# Side-chain changes in a nanobody against a UTRA domain-containing protein

The target is a UTRA domain-containing protein from Erysipelotrichaceae.

Target sequence: MYRIKRLYYLDGKPYIYFTHYLPGNIKLDHIEDDNAFSIYMQLYKNKQFISNFHDEFYIEEPEEYILKALELEKGPLLGRKRMTYNENGEVIEVSFAQYNTKIHHYVIDYQA

Starting nanobody, numbered sequentially along the chain: QVQLVESGGGLVQAGGSLRLSCAVSGRTSNIDFIGWFRQAPGKEREFVATILLKFGPALYADSVKGRFTISRDTAKNMVFLQMNSLKIEDTALYYCAVKLESEEVDVVDGNELDYWGQGTQVTVSS

Folding the sequences together gives this model.
């Protein structure tokens, strides 16, 4: 089982704090190369084929260390919990994210 | 400091069931996740199941999916592993372990947990 904490930057500013949890049967590579590392590519390379996501969004007061990492003095922030499922309906990744929406909004475009 | 005490191990026939318990005590406010791990003789310790204390989702090793269920009783500070359809290869020393929340951007391998119990033996016979 892995825990991965990453800070995503947009135009040089800290935008999203990610925490990912992965089952221990996943082999990770390029962990130290922020430009080449992709959680979803790692799942694919480990023959875990994503079928769907379950996303929960909420307003949260984040832990102080998250605020410091995002260079913010206070919340609240947009939080997202994601469960990623494979084709067998099994959870293959769980993640939590905190967004600084003052830098960029969280945008979702659906087709009807 | 976190203390972990496992119980519920024993001898069981293949196809049978056991329920392991993990009593969690001490300074528990900064726990990120609680997991079950196992080590068979002559093998490396391996991940079995984990429960994330934030929203309580669970993750399982492929070898136990559909047979084992991790659950939590928050009021009693207890974590359980229900083991059904037990196989001979499930024979191992089972450990409860805790990972604390980290303030650092990092990558943590599941073998780098902060606190471990003493373990409880599960023996599956034919």
């Amino acid at each position: 089982m892995y825990r991965i904490k990453r800070l995503y930057y947009l135009d040089g500013k800290p935008y999203i704090y990610f925490t990912h949890y992965l089952p221990g049967n996943i082999k990770l590579d390029h962990i130290e190369d922020d430009n080449a590392f992709s959680i979803y590519m790692q799942l694919y390379k480990n023959k875990q084929f994503i079928s769907n996501f379950h996303d929960e969004f909420y307003i949260e007061e984040p832990e102080e260390y998250i605020l410091k990492a995002l260079e913010l003095e206070k919340g609240p922030l947009l939080g997202r919990k994601r469960m990623t499922y494979n084709e067998n309906g099994e959870v293959i990744e769980v993640s939590f994210a905190q967004y600084n929406t003052k830098i960029h909004h969280y945008v979702i475009d659906y087709q009807a | 400091q976190v203390q972990l005490v496992e119980s519920g191990g024993g001898l069981v026939q293949a196809g049978g069931s056991l329920r392991l318990s993990c009593a969690v005590s001490g300074r528990t406010s900064n726990i990120d996740f609680i997991g079950w791990f196992r080590q068979a003789p002559g093998k490396e310790r391996e991940f079995v199941a984990t429960i994330l204390l934030k929203f309580g989702p669970a993750l399982y090793a492929d070898s136990v999916k559909g047979r084992f269920t991790i659950s939590r009783d928050t009021a009693k500070n207890m974590v359980f592993l229900q083991m059904n359809s037990l196989k001979i290869e499930d024979t191992a020393l089972y450990y409860c372990a805790v990972k604390l929340e980290s303030e650092e951007v990092d990558v943590v391998d599941g073998n780098e947990l902060d606190y471990w119990g003493q373990g409880t033996q599960v023996t599956v016979s034919s």

All structures and effects on binding here are computational predictions, and none has been tested by experiment.

1. Asp32, in the binder's CDR1, forms a salt bridge with target Arg3 and lies against Tyr21, to which it hydrogen-bonds. Should the p.Asp32Val variant be considered a downgrade from the starting sequence? Yes, a large predicted downgrade. The model finds no reliable placement for the binder. Valine has neither a charge nor a hydrogen-bonding side chain, so the carboxylate is probably an anchor.

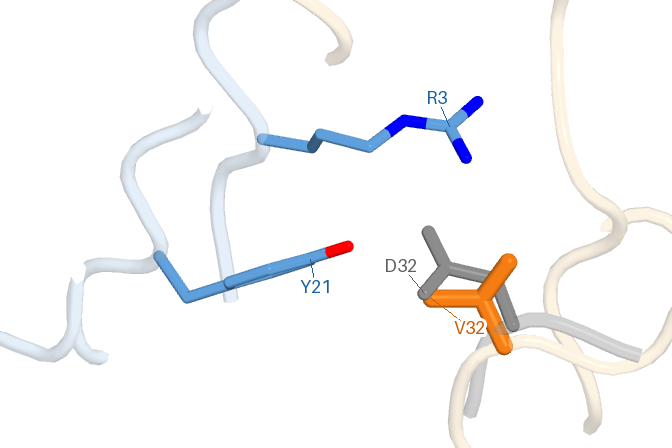
Close-up of p.Asp32Val with target Arg3 and Tyr21, showing the old side chain in gray, the new one in orange and target residues in blue. In every panel, a dashed line is a polar contact in that particular model; some don't hold up in repeat predictions, and the text doesn't count them.

2. In the binder's CDR2, Thr50 touches target Met1, and Leu59 covers Tyr21, Leu22, Val91 and Val94. In CDR3, Glu101 pairs with target Lys5 and hydrogen-bonds to Tyr65, while Asp106 pairs with Arg3 and bonds to the Lys5 backbone. Assess whether p.Thr50Phe/p.Leu59Trp/p.Glu101Tyr/p.Asp106Gln damages binding. It does; predicted binding suffers badly. No convincing complex emerges. Crowding by the new rings and loss of negative charge are both plausible causes, but cannot be separated.

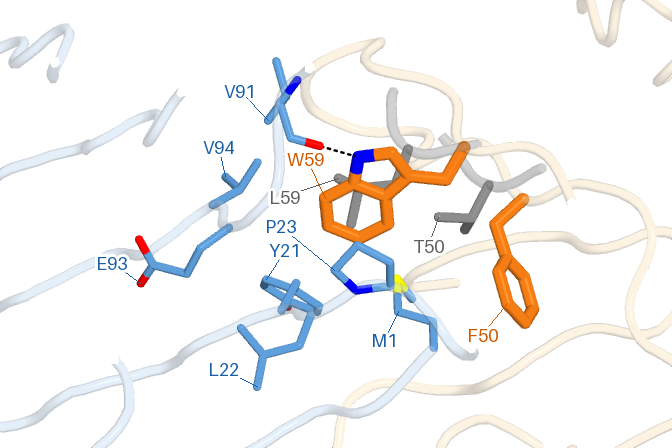
The p.Thr50Phe and p.Leu59Trp changes with target Met1, Tyr21, Leu22, Val91 and Val94.

3. Binder Leu52, in CDR2, rests against target Tyr21 and Val94. What does p.Leu52Ile do to the strength of the complex? It is predicted to strengthen it, and this variant becomes the parent sequence. Ile52 keeps the old contacts and reaches target Phe96, while binder Leu59 gains Pro23 and Glu93. Isoleucine is similarly hydrophobic but branches nearer the backbone, which may seat the loop better on the target's strands.

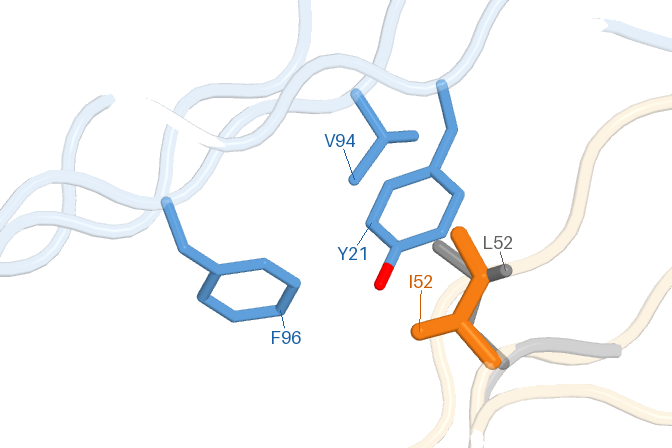
The p.Leu52Ile change with target Tyr21, Val94 and Phe96.

4. Binder Asp32 holds target Arg3 and Tyr21. In CDR3, Glu103 touches target Tyr65, and Gly110 bonds to the Met1 backbone. Does p.Asp32Tyr/p.Glu103Asp/p.Gly110Tyr make a weaker binder? Yes, a much weaker one, by prediction. The binding arrangement becomes uncertain. Losing Asp32 is a likely cause, given variant 1, though a ring in place of glycine could also disturb CDR3.

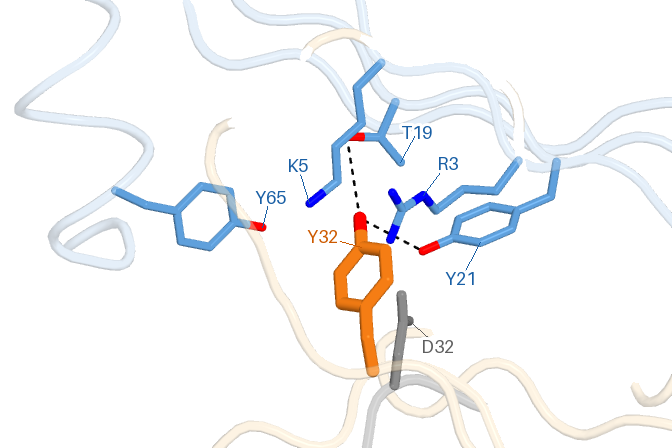
The p.Asp32Tyr change with target Arg3, Lys5, Thr19, Tyr21 and Tyr65.

5. Binder Lys99, in CDR3, lies against target Arg3, bringing like charges together. How would you describe the impact of p.Lys99Glu on binding? Negligible, the model suggests, and the parent sequence stays. Glu99 forms a salt bridge with Arg3, and binder Val105 reaches target Tyr17. However, binder Lys54 loses its salt bridge with target Glu60, and Phe55 trades its nonpolar contacts with Tyr58 and Lys81 for a backbone hydrogen bond to Lys81. These gains and losses may cancel.

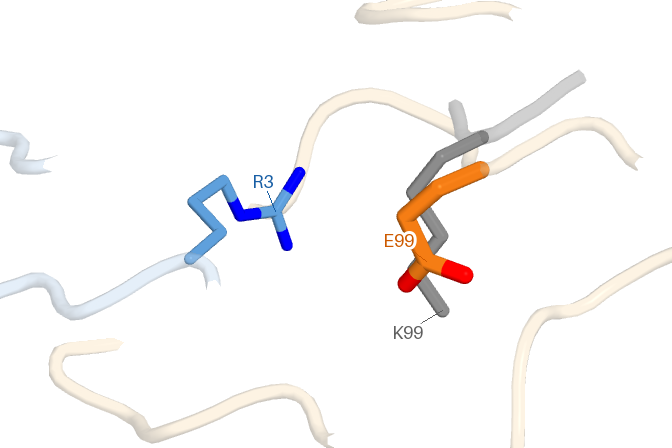
The p.Lys99Glu change with target Arg3.

6. Binder Thr50 touches target Met1, Glu101 engages Lys5 and Tyr65, and Val108, in CDR3, lies along Arg3, bonded backbone to backbone. Is p.Thr50Trp/p.Glu101Trp/p.Val108Tyr a downgrade from the parent sequence? Yes, a steep one in the prediction. Trp50 adds target Tyr21, and Tyr108 reaches Tyr2, Ile4, Leu28 and Ile31. But the backbone bond to Arg3 disappears, Trp101 merely leans on Tyr65, and binder Lys54 and Phe55 lose contacts. The extra aromatic surface apparently cannot repay the lost polar interactions.

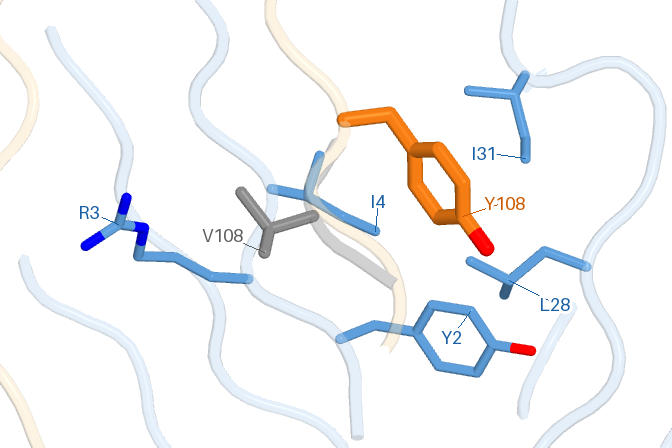
The p.Val108Tyr change, with the old binder laid onto the new pose, beside target Tyr2, Arg3, Ile4, Leu28 and Ile31.

7. Binder Phe33, in CDR1, contacts target Met1, Arg3 and Tyr21. Glu103 touches Tyr65, and Asp106 has its salt bridge with Arg3 and backbone bond with Lys5. Assess whether p.Phe33Tyr/p.Glu103Asp/p.Asp106Gly damages binding. It doesn't; predicted binding improves, and the whole set enters the parent sequence. Tyr33 keeps Met1 and Tyr21, Asp103 keeps Tyr65, and Gly106 keeps the backbone bond. Binder Val105 gains target Tyr17, while Tyr33 and the Val108 side chain lose touch with Arg3. The Asp106 salt bridge seems dispensable here. Glycine may let CDR3 settle more comfortably, but no single change can take the credit.

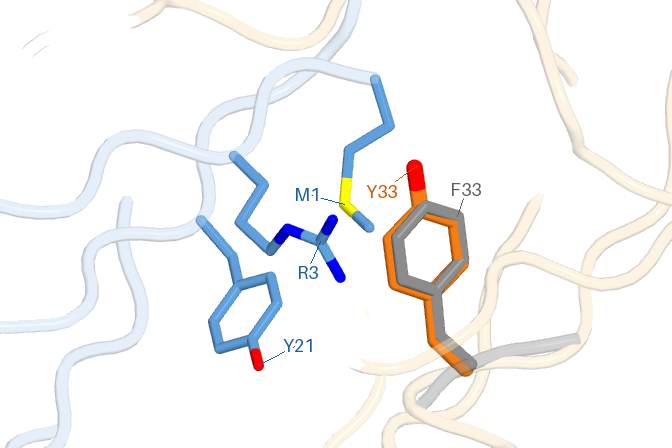
The p.Phe33Tyr change with target Met1, Arg3 and Tyr21.

8. Binder Tyr33 now sits against target Met1 and Tyr21. What does p.Tyr33Glu do to the strength of the complex? It weakens it greatly in the model. Glu33 forms a salt bridge with target Arg3 but gives up the ring's contacts, and binder Asp32 loses both Arg3 and Tyr21. Binder Glu101 also ends up near the like charge of target Glu63. The new acid may compete with its neighbor for Arg3 while leaving a hydrophobic surface uncovered.

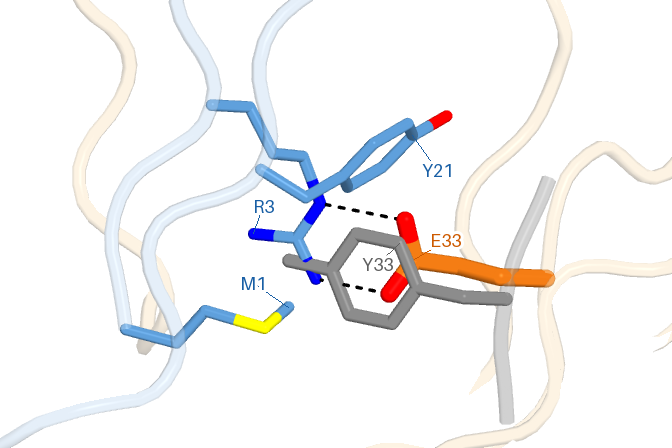
The p.Tyr33Glu change with target Met1, Arg3 and Tyr21.

9. In the binder's CDR3, Lys99 lies by target Arg3, Val105 touches Arg6 and Tyr17, and Gly110 only grazes Met1 and Tyr2. Does p.Lys99Glu/p.Val105Ile/p.Gly110Pro make a weaker binder? Yes, it is predicted to be weaker, and is set aside. Glu99 pairs with Arg3, Ile105 adds Lys5, and Pro110 settles against Met1, Tyr2 and Gly24. In CDR2, Ile52 trades target Phe96 for Met1, Phe55 loses Tyr58, and Leu59 loses Pro23. Gains in one loop may cost the other its fit, though the contacts do not clearly explain the decline.

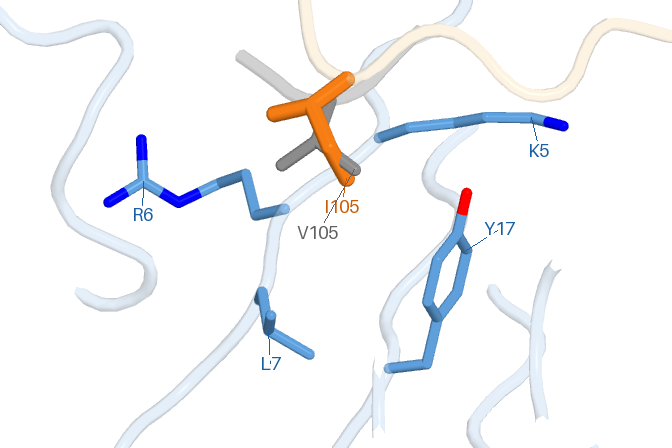
The p.Val105Ile change with target Lys5, Arg6, Leu7 and Tyr17.

10. Binder Asp32 and Tyr33 together engage target Met1, Arg3 and Tyr21. In CDR3, Asp103 touches Tyr65, and Val107 skims Arg3, Ile4 and Lys5. How would you describe the impact of p.Asp32Glu/p.Tyr33Arg/p.Asp103Lys/p.Val107Thr? Strongly negative, according to the prediction. The model cannot dock this variant with confidence. The added positive charges may be repelled by target Arg3 and Lys5, and glutamate may be too long for position 32, but neither idea is tested alone.

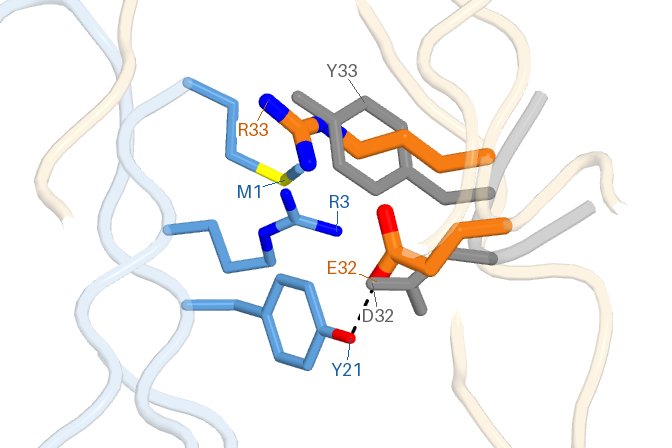
The p.Asp32Glu and p.Tyr33Arg changes with target Met1, Arg3 and Tyr21.

11. Binder Asn111, in CDR3, just brushes target Met1. Should p.Asn111Glu be considered a downgrade? No, it is essentially a lateral move in the model, and is not kept. Glu111 makes no lasting contact with the target, and binder Ile52 loses Phe96. Position 111 probably lies too far out for its charge to matter.

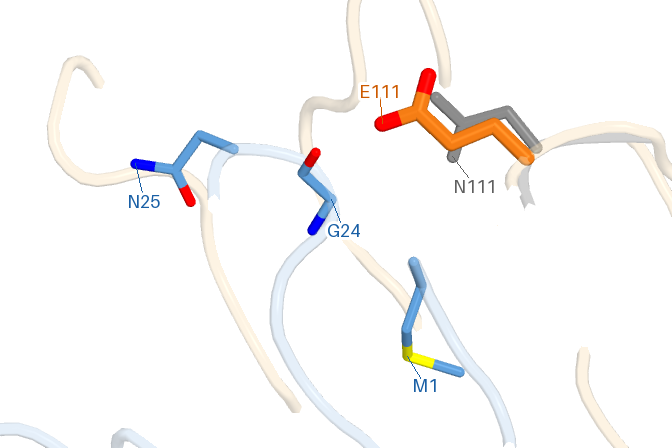
The p.Asn111Glu change with target Met1, Gly24 and Asn25.

12. Binder Gly56, in CDR2, has no stable partner on the target. In CDR3, Val105 touches target Arg6 and Tyr17, Asp109 holds Arg3 by a salt bridge and a backbone bond, and Gly110 grazes Met1 and Tyr2. Assess whether p.Gly56Asp/p.Val105Ile/p.Asp109Leu/p.Gly110Pro damages binding. It doesn't; computed binding improves, making this the parent sequence. Ile105 lies against Lys5 and Tyr17, Leu109 leaves Arg3 for Tyr2, and Pro110 meets Met1, Tyr2 and Gly24. Asp56 remains unengaged. Elsewhere, binder Tyr33 regains Arg3, Pro57 reaches Lys81, and Ile52 trades Phe96 for Met1. Nonpolar cover for the start of the target chain may help. Yet Ile105 and Pro110 also appear in variant 9, so the outcome seems to depend on the accompanying changes.

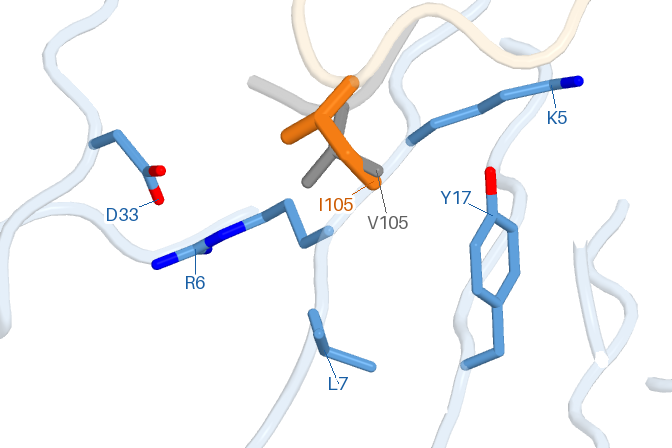
The p.Val105Ile change with target Lys5, Arg6, Leu7, Tyr17 and Asp33.

13. Binder Tyr33 contacts target Met1, Arg3 and Tyr21. What does p.Tyr33Phe do to the strength of the complex? Nothing notable is predicted, so tyrosine stays. Phe33 makes the same contacts, although binder Pro57 loses target Lys81. Together with variant 8, this suggests that the ring matters and the hydroxyl adds little.

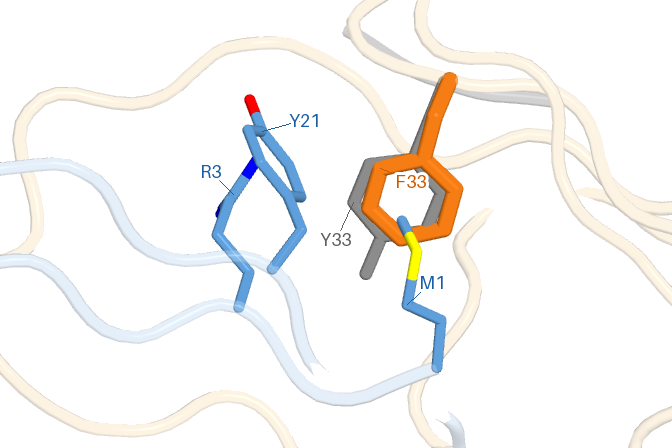
The p.Tyr33Phe change with target Met1, Arg3 and Tyr21.

14. Binder Asp32 holds target Arg3 and Tyr21, and Gly106 bonds to the Lys5 backbone. In CDR2, Ile52 touches Met1, Tyr21 and Val94, and Phe55 touches Tyr58, Lys81 and Phe96. Does p.Asp32Glu/p.Ile52Pro/p.Phe55His/p.Gly106Tyr make a weaker binder? Yes, a far weaker one is expected. No dependable binding mode is found. Proline could distort CDR2, histidine is more polar than phenylalanine, and tyrosine could crowd the backbone pairing. Asp32 is also replaced, so the cause remains open.

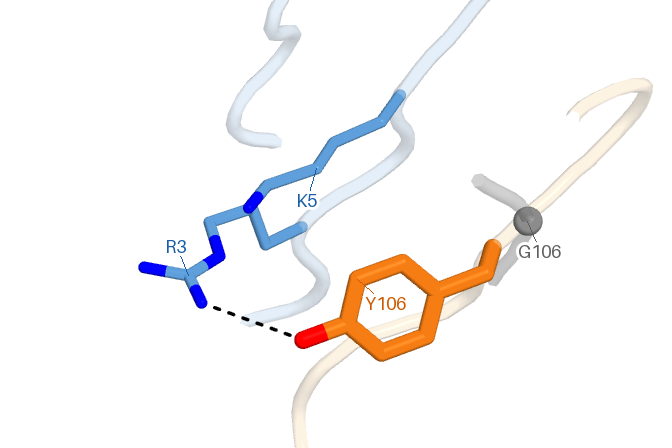
The p.Gly106Tyr change with target Arg3 and Lys5.

15. Binder Asp32 again holds target Arg3 and Tyr21. Pro57, in CDR2, rests against Lys81, Met83 and Val94, and Pro110 against Met1, Tyr2 and Gly24. How would you describe the impact of p.Asp32Leu/p.Pro57Asn/p.Pro110Val? Very negative, in the model's estimate. Leu32 only touches Arg3, without the salt bridge or the bond to Tyr21. Asn57 hydrogen-bonds to Lys81 but loses Met83, and Val110 keeps only Met1, gaining a backbone bond to it. Binder Glu101 again approaches target Glu63. The missing carboxylate is the leading suspect, though losing the prolines may contribute.

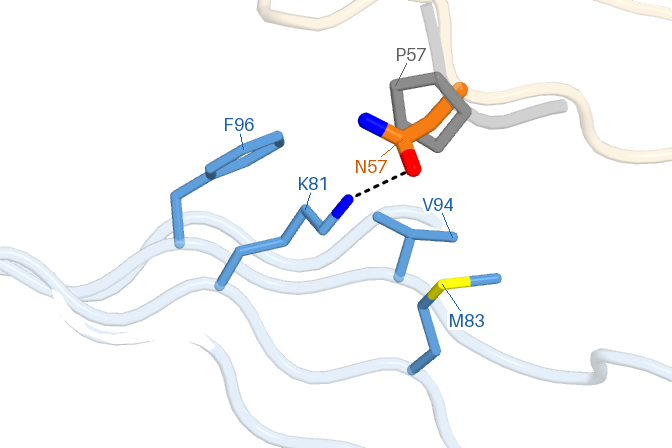
The p.Pro57Asn change with target Lys81, Met83, Val94 and Phe96.

16. Binder Glu104, in CDR3, has only glancing contact with target Lys5. Should p.Glu104Leu be considered a downgrade? No, the prediction is essentially level, and the parent sequence stands. Leu104 is just as loosely associated with Lys5, so this side chain probably faces mostly solvent.

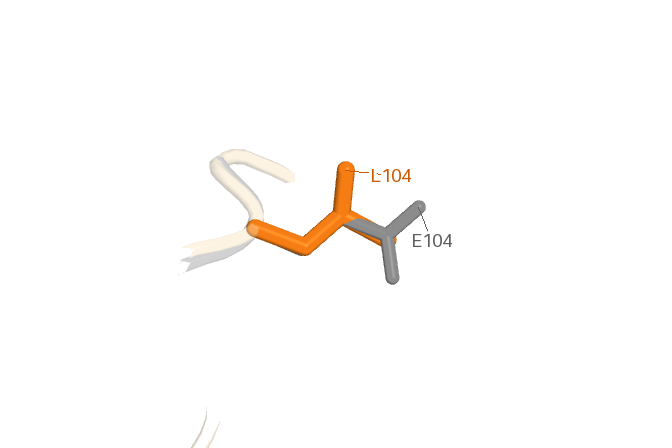
The p.Glu104Leu change, with no target residue near enough to be drawn.

The best design is variant 12, which carries p.Phe33Tyr/p.Leu52Ile/p.Gly56Asp/p.Glu103Asp/p.Val105Ile/p.Asp106Gly/p.Asp109Leu/p.Gly110Pro. Its interface is modeled with confidence, and it is predicted to bind far better than the starting nanobody.

Final sequence: QVQLVESGGGLVQAGGSLRLSCAVSGRTSNIDYIGWFRQAPGKEREFVATIILKFDPALYADSVKGRFTISRDTAKNMVFLQMNSLKIEDTALYYCAVKLESDEIGVVLPNELDYWGQGTQVTVSS

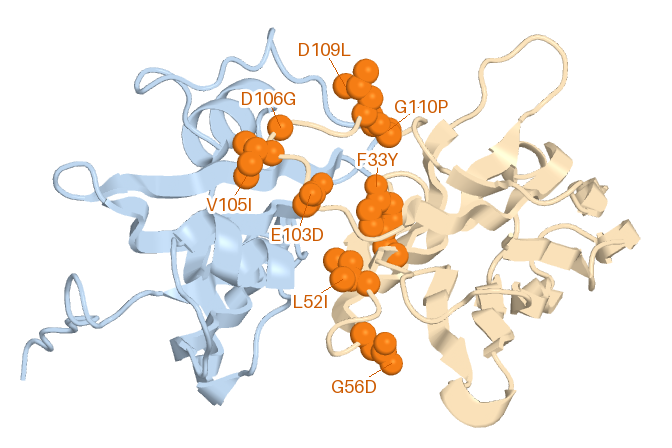
The whole final complex, with the target in pale blue, the binder in pale orange and side chains that differ from the start as orange spheres.

The predictions favor a binder that grips target Arg3 and Tyr21 with aspartate at position 32 and an aromatic ring, tyrosine or phenylalanine, at 33. Every variant replacing Asp32 fares far worse, although only valine is tried alone.

In CDR2, they favor nonpolar side chains over the target's strands. Ile52, the only change that improves predicted binding by itself, joins Phe55, Pro57 and Leu59 in covering the surface around target Tyr21, Met83, Val94 and Phe96, with Lys54 paired to target Glu60. In CDR3, the favored design keeps backbone bonds from Gly106 and Val108 to target Lys5 and Arg3, and Glu101 engaging Lys5 and Tyr65. It also places Leu109 and Pro110 over the target's first residues, though their benefit is seen only in combination. Positions 104 and 111 tolerate the changes tried.

The predictions argue against introducing several bulky rings at once, against a charged residue at 33, and against adding acids merely to pair with Arg3. Glutamate makes that salt bridge from either 33 or 99, and neither improves predicted binding.